# Designing a minibinder against a CopG family regulator

The target is a CopG family transcriptional regulator from Chloroflexota, possibly just one domain of it. The site covers two of its strands and the neighboring helices and loops, and is rich in lysine and arginine.

Target sequence: MGDDLQFKPVQHSVKLTDEAWAATLERAELESTTASEICERLLKHYLALEEKPARYLPPSGVTRRKRSVYVTRPVWAAARAQKVQEQRSVSAILEQLLRGYLGLDLGRPVDKAPDR

Starting binder, 66 residues: SEIAEIVNMNIAKRGANADDEAELYRTAKDVLREELGIDASPDTIRAIVKDFMRIMDANGDDGDDS

The binder's first helix lies against target Y70, the following loop runs along target K66, and its third helix meets target Q11 and S13. Its acidic tail reaches target K83, R64 and S89. All structures and binding effects here are computed by a model, not measured.

Each trial mutates the working design, meaning the best binder so far. Mutations always refer to the binder.

## Around target K66 and Y70

Trial 1 combines D19Y and G63T, and predicted affinity falls sharply. Binder D19 normally lies against target K66 and hydrogen-bonds to its backbone, while tail residue G63 grazes target S89. The variant has no reliable pose. Losing an acid beside a lysine may hurt, as may stiffening the tail.

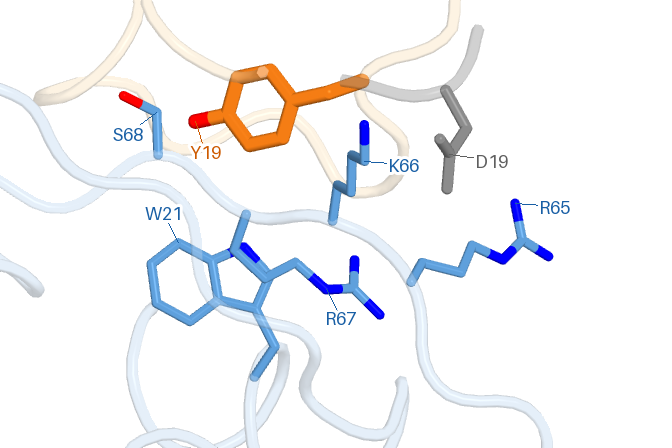
D19Y near target R65, K66 and R67, with the old side chain gray, the new one orange and target residues blue. Each close-up shows one of several predicted models, with close polar atoms joined by dashes; the text goes by what most predictions agree on, which may be fewer bonds.

Trial 2, M9Q with A16P, is predicted to improve binding greatly. The glutamine still packs against target Y70, though without methionine's backbone hydrogen bond, and the proline brushes target K66. Binder E5 gains a hydrogen bond to Y70, D19 a salt bridge to K66, and M56 packing against that lysine. Proline may steady the loop, but the mutations' shares cannot be separated. Both enter the working design.

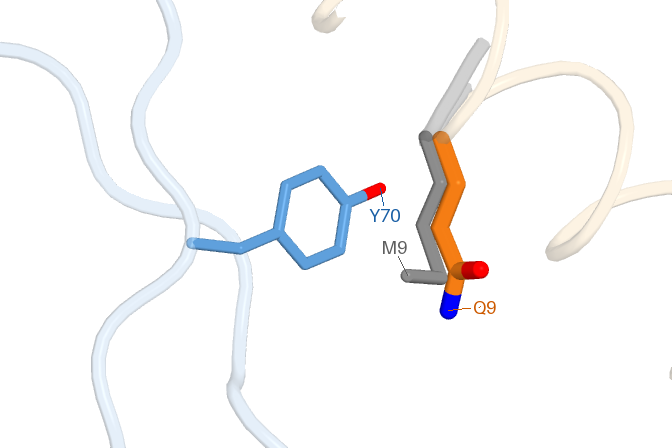
M9Q beside target Y70.

For F52L and S66H in trial 3, the predicted effect is strongly negative. Binder F52, in the third helix, rests on target S68, and the terminal S66 only skims target L57 and R108. With no dependable pose for the variant, the cause stays open.

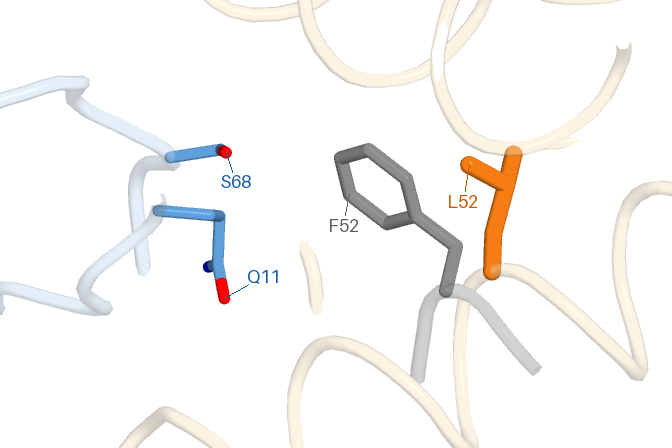
F52L with target Q11 and S68.

Trial 4 brings N8F and A18E, making the design much less likely to bind, by the model. Position 8 stays marginal. The glutamate keeps alanine's backbone pairing with target K66 and adds contacts to target R67 and S68. However, the binder loses its E5 hydrogen bond, D19 salt bridge and F52 packing, so the longer side chain may gain contacts at its neighbors' expense.

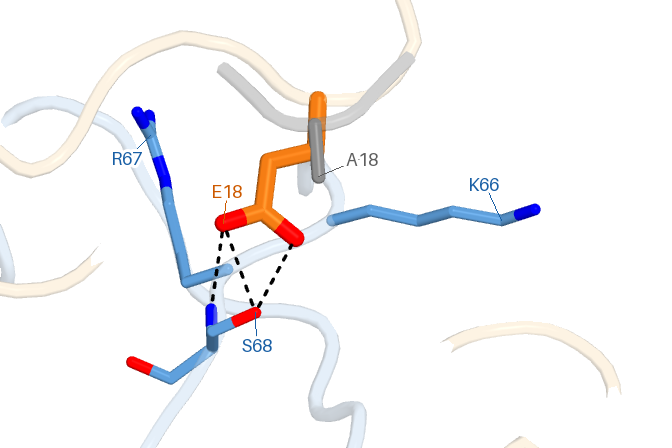
A18E alongside target K66, R67 and S68.

Q9F and D19P, in trial 5, are predicted to destabilize the complex severely. Phenylalanine packs on target Y70 and makes a backbone hydrogen bond there, but binder E5 loses its bond to that tyrosine. Proline gives up all of D19's contacts with target K66, plausibly a major cost despite new hydrogen bonds elsewhere.

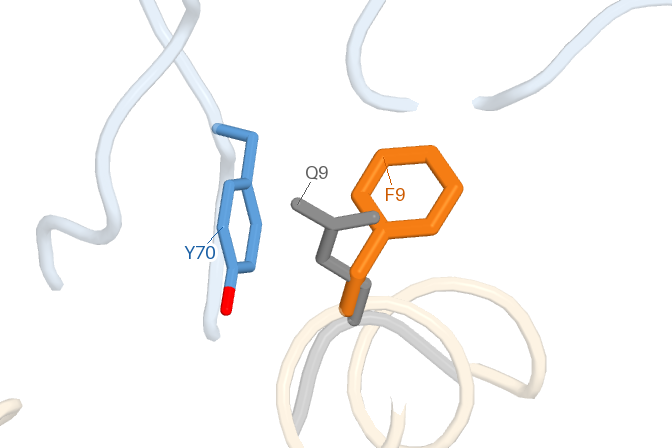
Q9F against target Y70.

## The helices and their neighboring loops

Trial 6 introduces E34D, R46K and F52N, and predicted affinity rises. Positions 34 and 46 make no lasting target contact before or after. Asparagine 52 trades packing on target S68 for a hydrogen bond to target Q11, suggesting that an amide suits this polar surface, though it is not tested alone. Binder M56 gains a backbone hydrogen bond to target S13, while the D19 salt bridge and M56 packing at target K66 disappear. All three mutations carry forward.

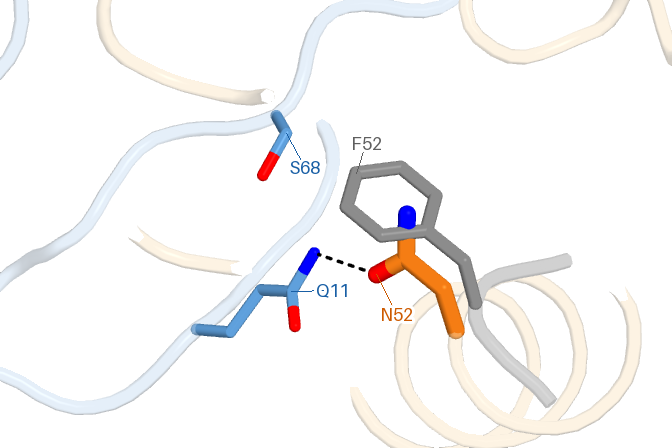
F52N near target Q11 and S68.

In trial 7, Q9V, A12H and G15W are predicted to impair binding badly. In the working design, Q9 packs and hydrogen-bonds at target Y70, A12 nestles against target S68 and Y70, and G15 makes a backbone hydrogen bond to target W21. The variant finds no convincing placement, perhaps because two small residues become bulky.

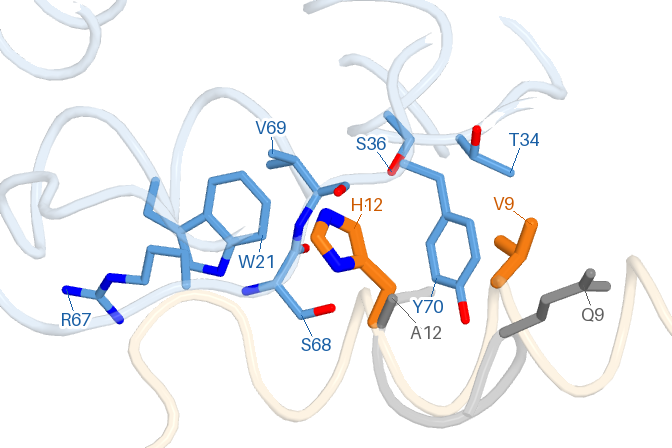
A12H and Q9V overlaid on the earlier pose, near target T34, S68 and Y70.

With Q9H and G63N, trial 8 has a large negative predicted effect. Histidine retains glutamine's contacts with target Y70, but binder E5 loses its bond there, as it does with Q9F. In the tail, asparagine replaces glycine's backbone hydrogen bond to target R64 with glancing contacts at target K83 and S89. Either loss could matter.

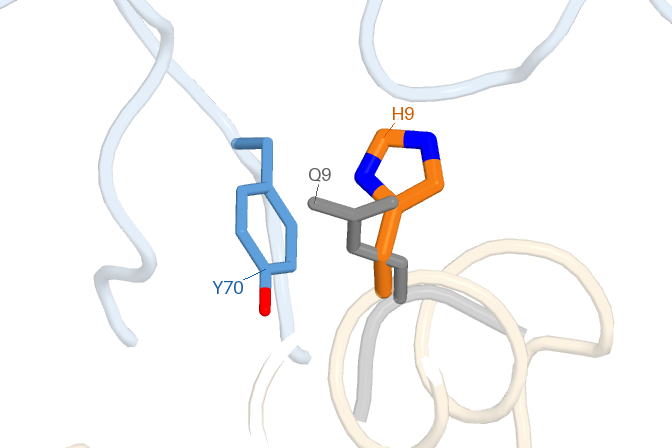
Q9H next to target Y70.

Trial 9 pairs A18V with G60D, and predicted affinity falls. Valine preserves alanine's contacts with target K66 and R67. The new aspartate hydrogen-bonds to target S13, and binder D62 gains a salt bridge to target K83. Against that, binder I55 leaves target Q11 and G63 loses its bond to target R64, hinting at an unhelpful shift of the tail.

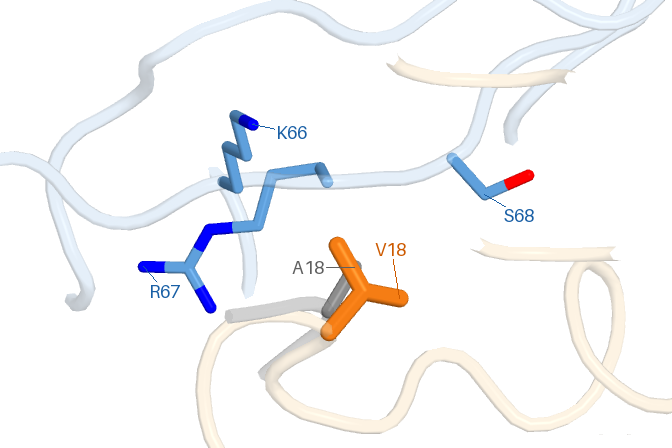
A18V beside target K66, R67 and S68.

R14K and D62N, in trial 10, leave the design far less likely to bind, by the model. Binder R14 only brushes target L25, and D62 only brushes target K15. The variant lacks a trustworthy pose, which such faint contacts do not explain, though removing an acid could weaken attraction to this basic site.

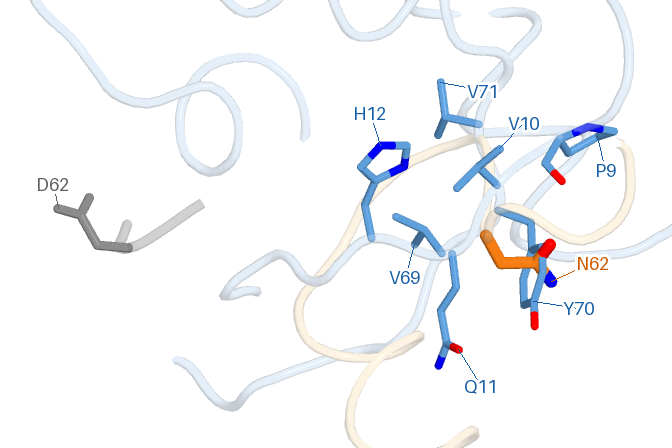
D62N overlaid on the earlier pose, with target Q11, H12 and Y70 among the residues drawn.

Trial 11, K13V with A22D, is predicted to stabilize the complex. Valine packs against target T34 as lysine does, position 22 in the second helix stays off the interface, and binder M56 regains its packing on target K66. Both mutations make the binder more negative, which may suit the site. They join the working design.

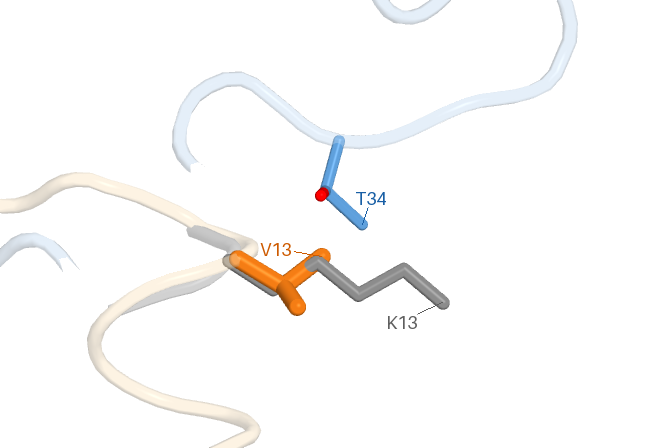
K13V at target T34.

Trial 12 reverts two positions with Q9M and P16A, and predicted affinity drops steeply. Methionine matches glutamine's contacts at target Y70, but alanine loses proline's light touch on target K66. Binder M56 also leaves K66, and N59 loses its backbone pairing with target S13. New contacts to target R65 and R67 apparently do not compensate. This supports the Q9 and P16 pair without separating their roles.

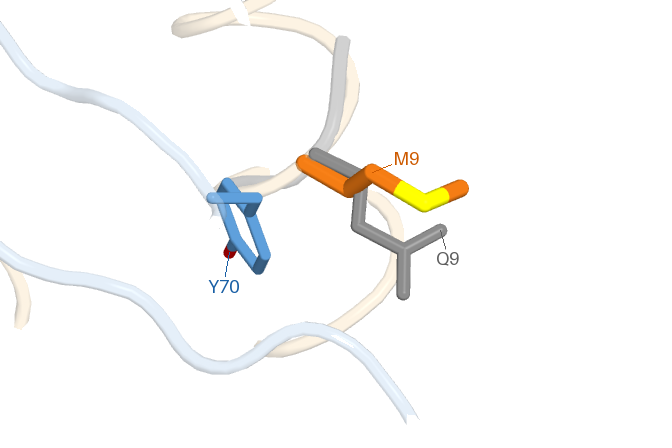
Q9M facing target Y70.

## The acidic tail and target S13

The predicted effect of D61E and D65R, in trial 13, is strongly negative. Glutamate keeps the salt bridge to target K83 and the hydrogen bonds to target V90 and S91, but loses backbone pairing with target S13 and packing on target W76. Arginine abandons all of D65's contacts with target L57, R64 and S89. Charge reversal beside R64 is a likely contributor, and the extra length at 61 may also fit poorly.

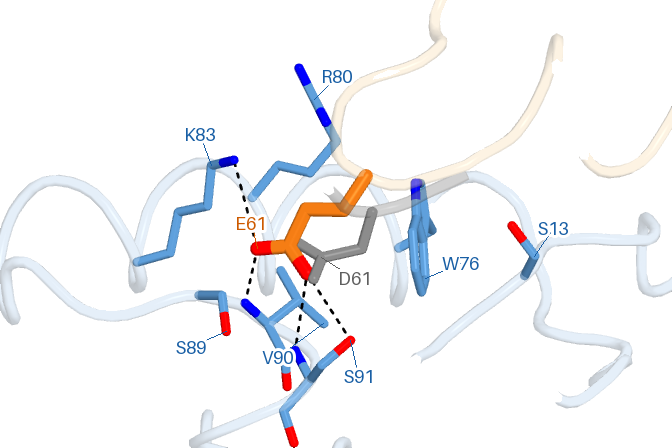
D61E among target S13, W76, K83, V90 and S91.

Trial 14 tries A12Q and G60N, which are predicted to impair binding heavily. Binder A12 sits against target S68 and Y70, while G60 has only fleeting contact with target S13. No credible pose emerges. Both positions grow, so crowding or lost flexibility is possible.

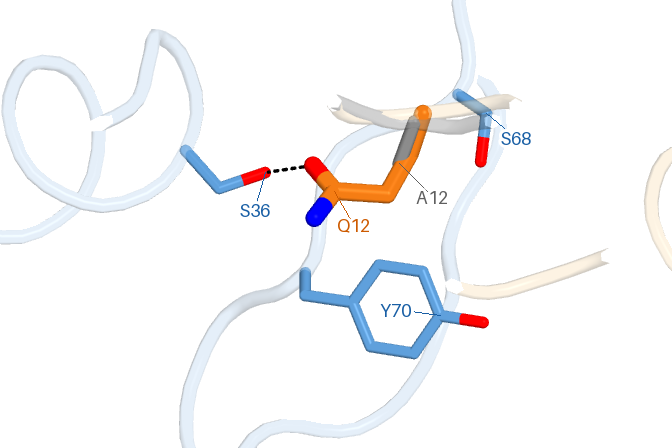
A12Q near target S36, S68 and Y70.

G60D and G63D, in trial 15, are predicted to destabilize the complex greatly. Aspartate 60 packs against target S13, but position 63 loses its bond to target R64. Binder D19 and M56 lose hydrogen bonds too, although D61 gains a salt bridge to target R80. Extra negative charge alone seems insufficient when it replaces these glycines.

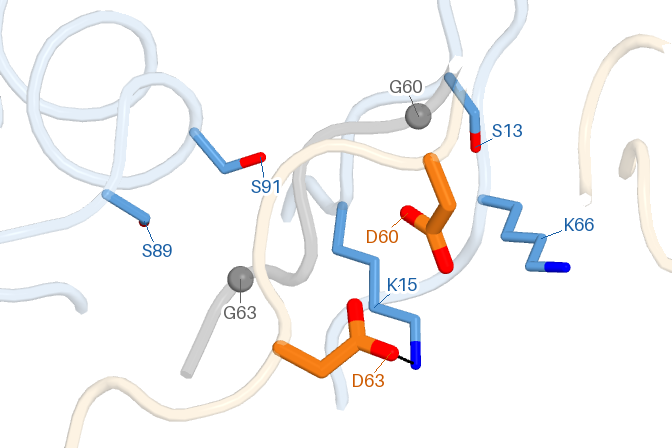
G63D and G60D with target S13, K15, K66 and S89.

## Binder M56 and the loop glycines

Trial 16 combines N17Y, M56Y and G60R, and predicted affinity falls a long way. Binder N17 lies against target R65, and M56 spans target Q11, S13, K66 and S68. The variant has no settled pose. A rigid ring may fit worse than flexible methionine, and arginine adds positive charge near a basic surface.

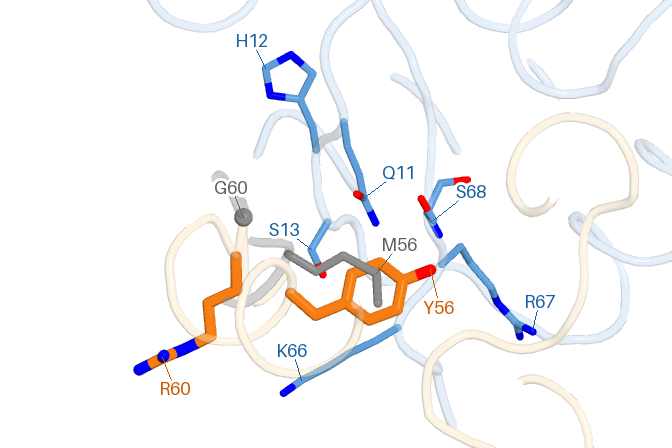
M56Y and G60R near target Q11, S13, K66 and S68.

With G15I, M56H and G60L in trial 17, the design is much less likely to bind, by the model. These replace the glycine bonded to target W21, the methionine bridging both strands and the glycine beside target S13. No reliable placement is found, and any of the three could be responsible.

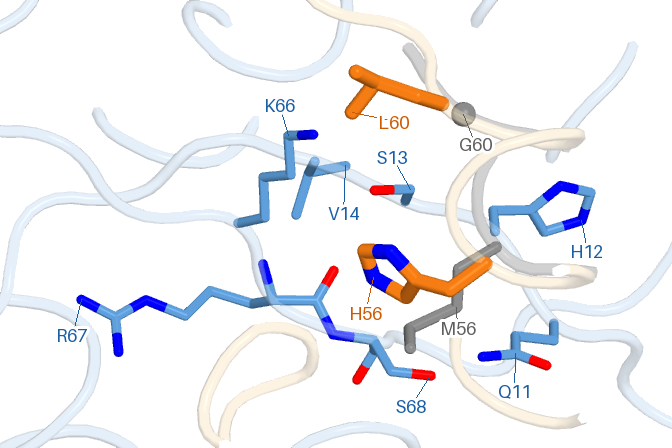
M56H and G60L beside target Q11, S13, K66 and S68.

In trial 18, N8Q and G15A have a large negative predicted effect. Binder N8 only grazes target Q11 and Y70, whereas G15 hydrogen-bonds to target W21. The variant's pose is again uncertain. Position 15 may need a backbone shape that favors glycine, although it never changes alone.

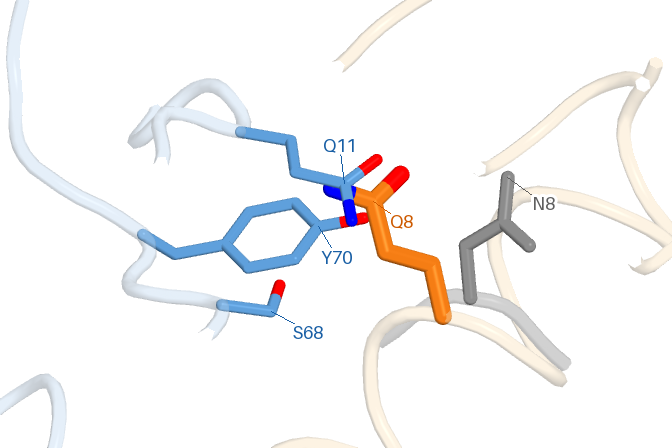
N8Q overlaid on the earlier pose, near target Q11, S68 and Y70.

## What the predictions favor

The best design comes from trial 11 and carries M9Q, K13V, A16P, A22D, E34D, R46K and F52N. It is predicted to bind far better than the start, with a confidently modelled interface.

Final sequence: SEIAEIVNQNIAVRGPNADDEDELYRTAKDVLRDELGIDASPDTIKAIVKDNMRIMDANGDDGDDS

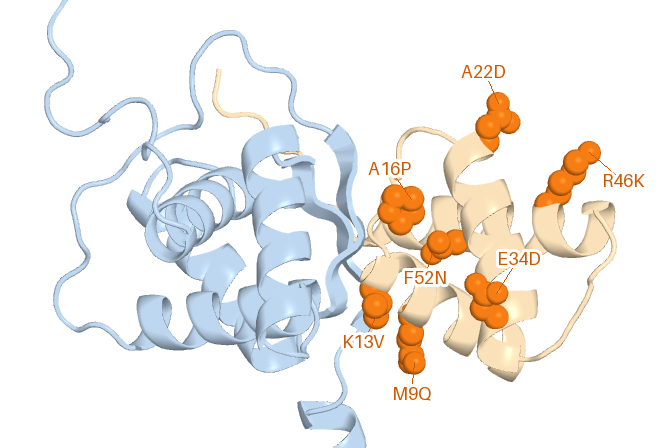
The final complex, with the target pale blue, the binder pale orange and side chains differing from the start as orange spheres.

At target Y70, the predictions favor binder Q9, a small A12 and a hydrogen bond from E5, with V13 against nearby target T34. Along target K66, they favor a loop with P16, a compact A18 and an acidic D19, supported by a salt bridge from binder D57. Across the strands, they favor a polar N52 at target Q11, a flexible M56, and N59 pairing its backbone with target S13. In the tail, short acids at 61 and 65 meet target K83 and R64 and hydrogen-bond to the target's S89 to S91 stretch.

Because mutations come in groups, these preferences are inferences. The predictions argue against replacing the binder's glycines at 15, 60 and 63, putting rings at 9 or 56, enlarging 12 or 18, and removing acids that face this basic site.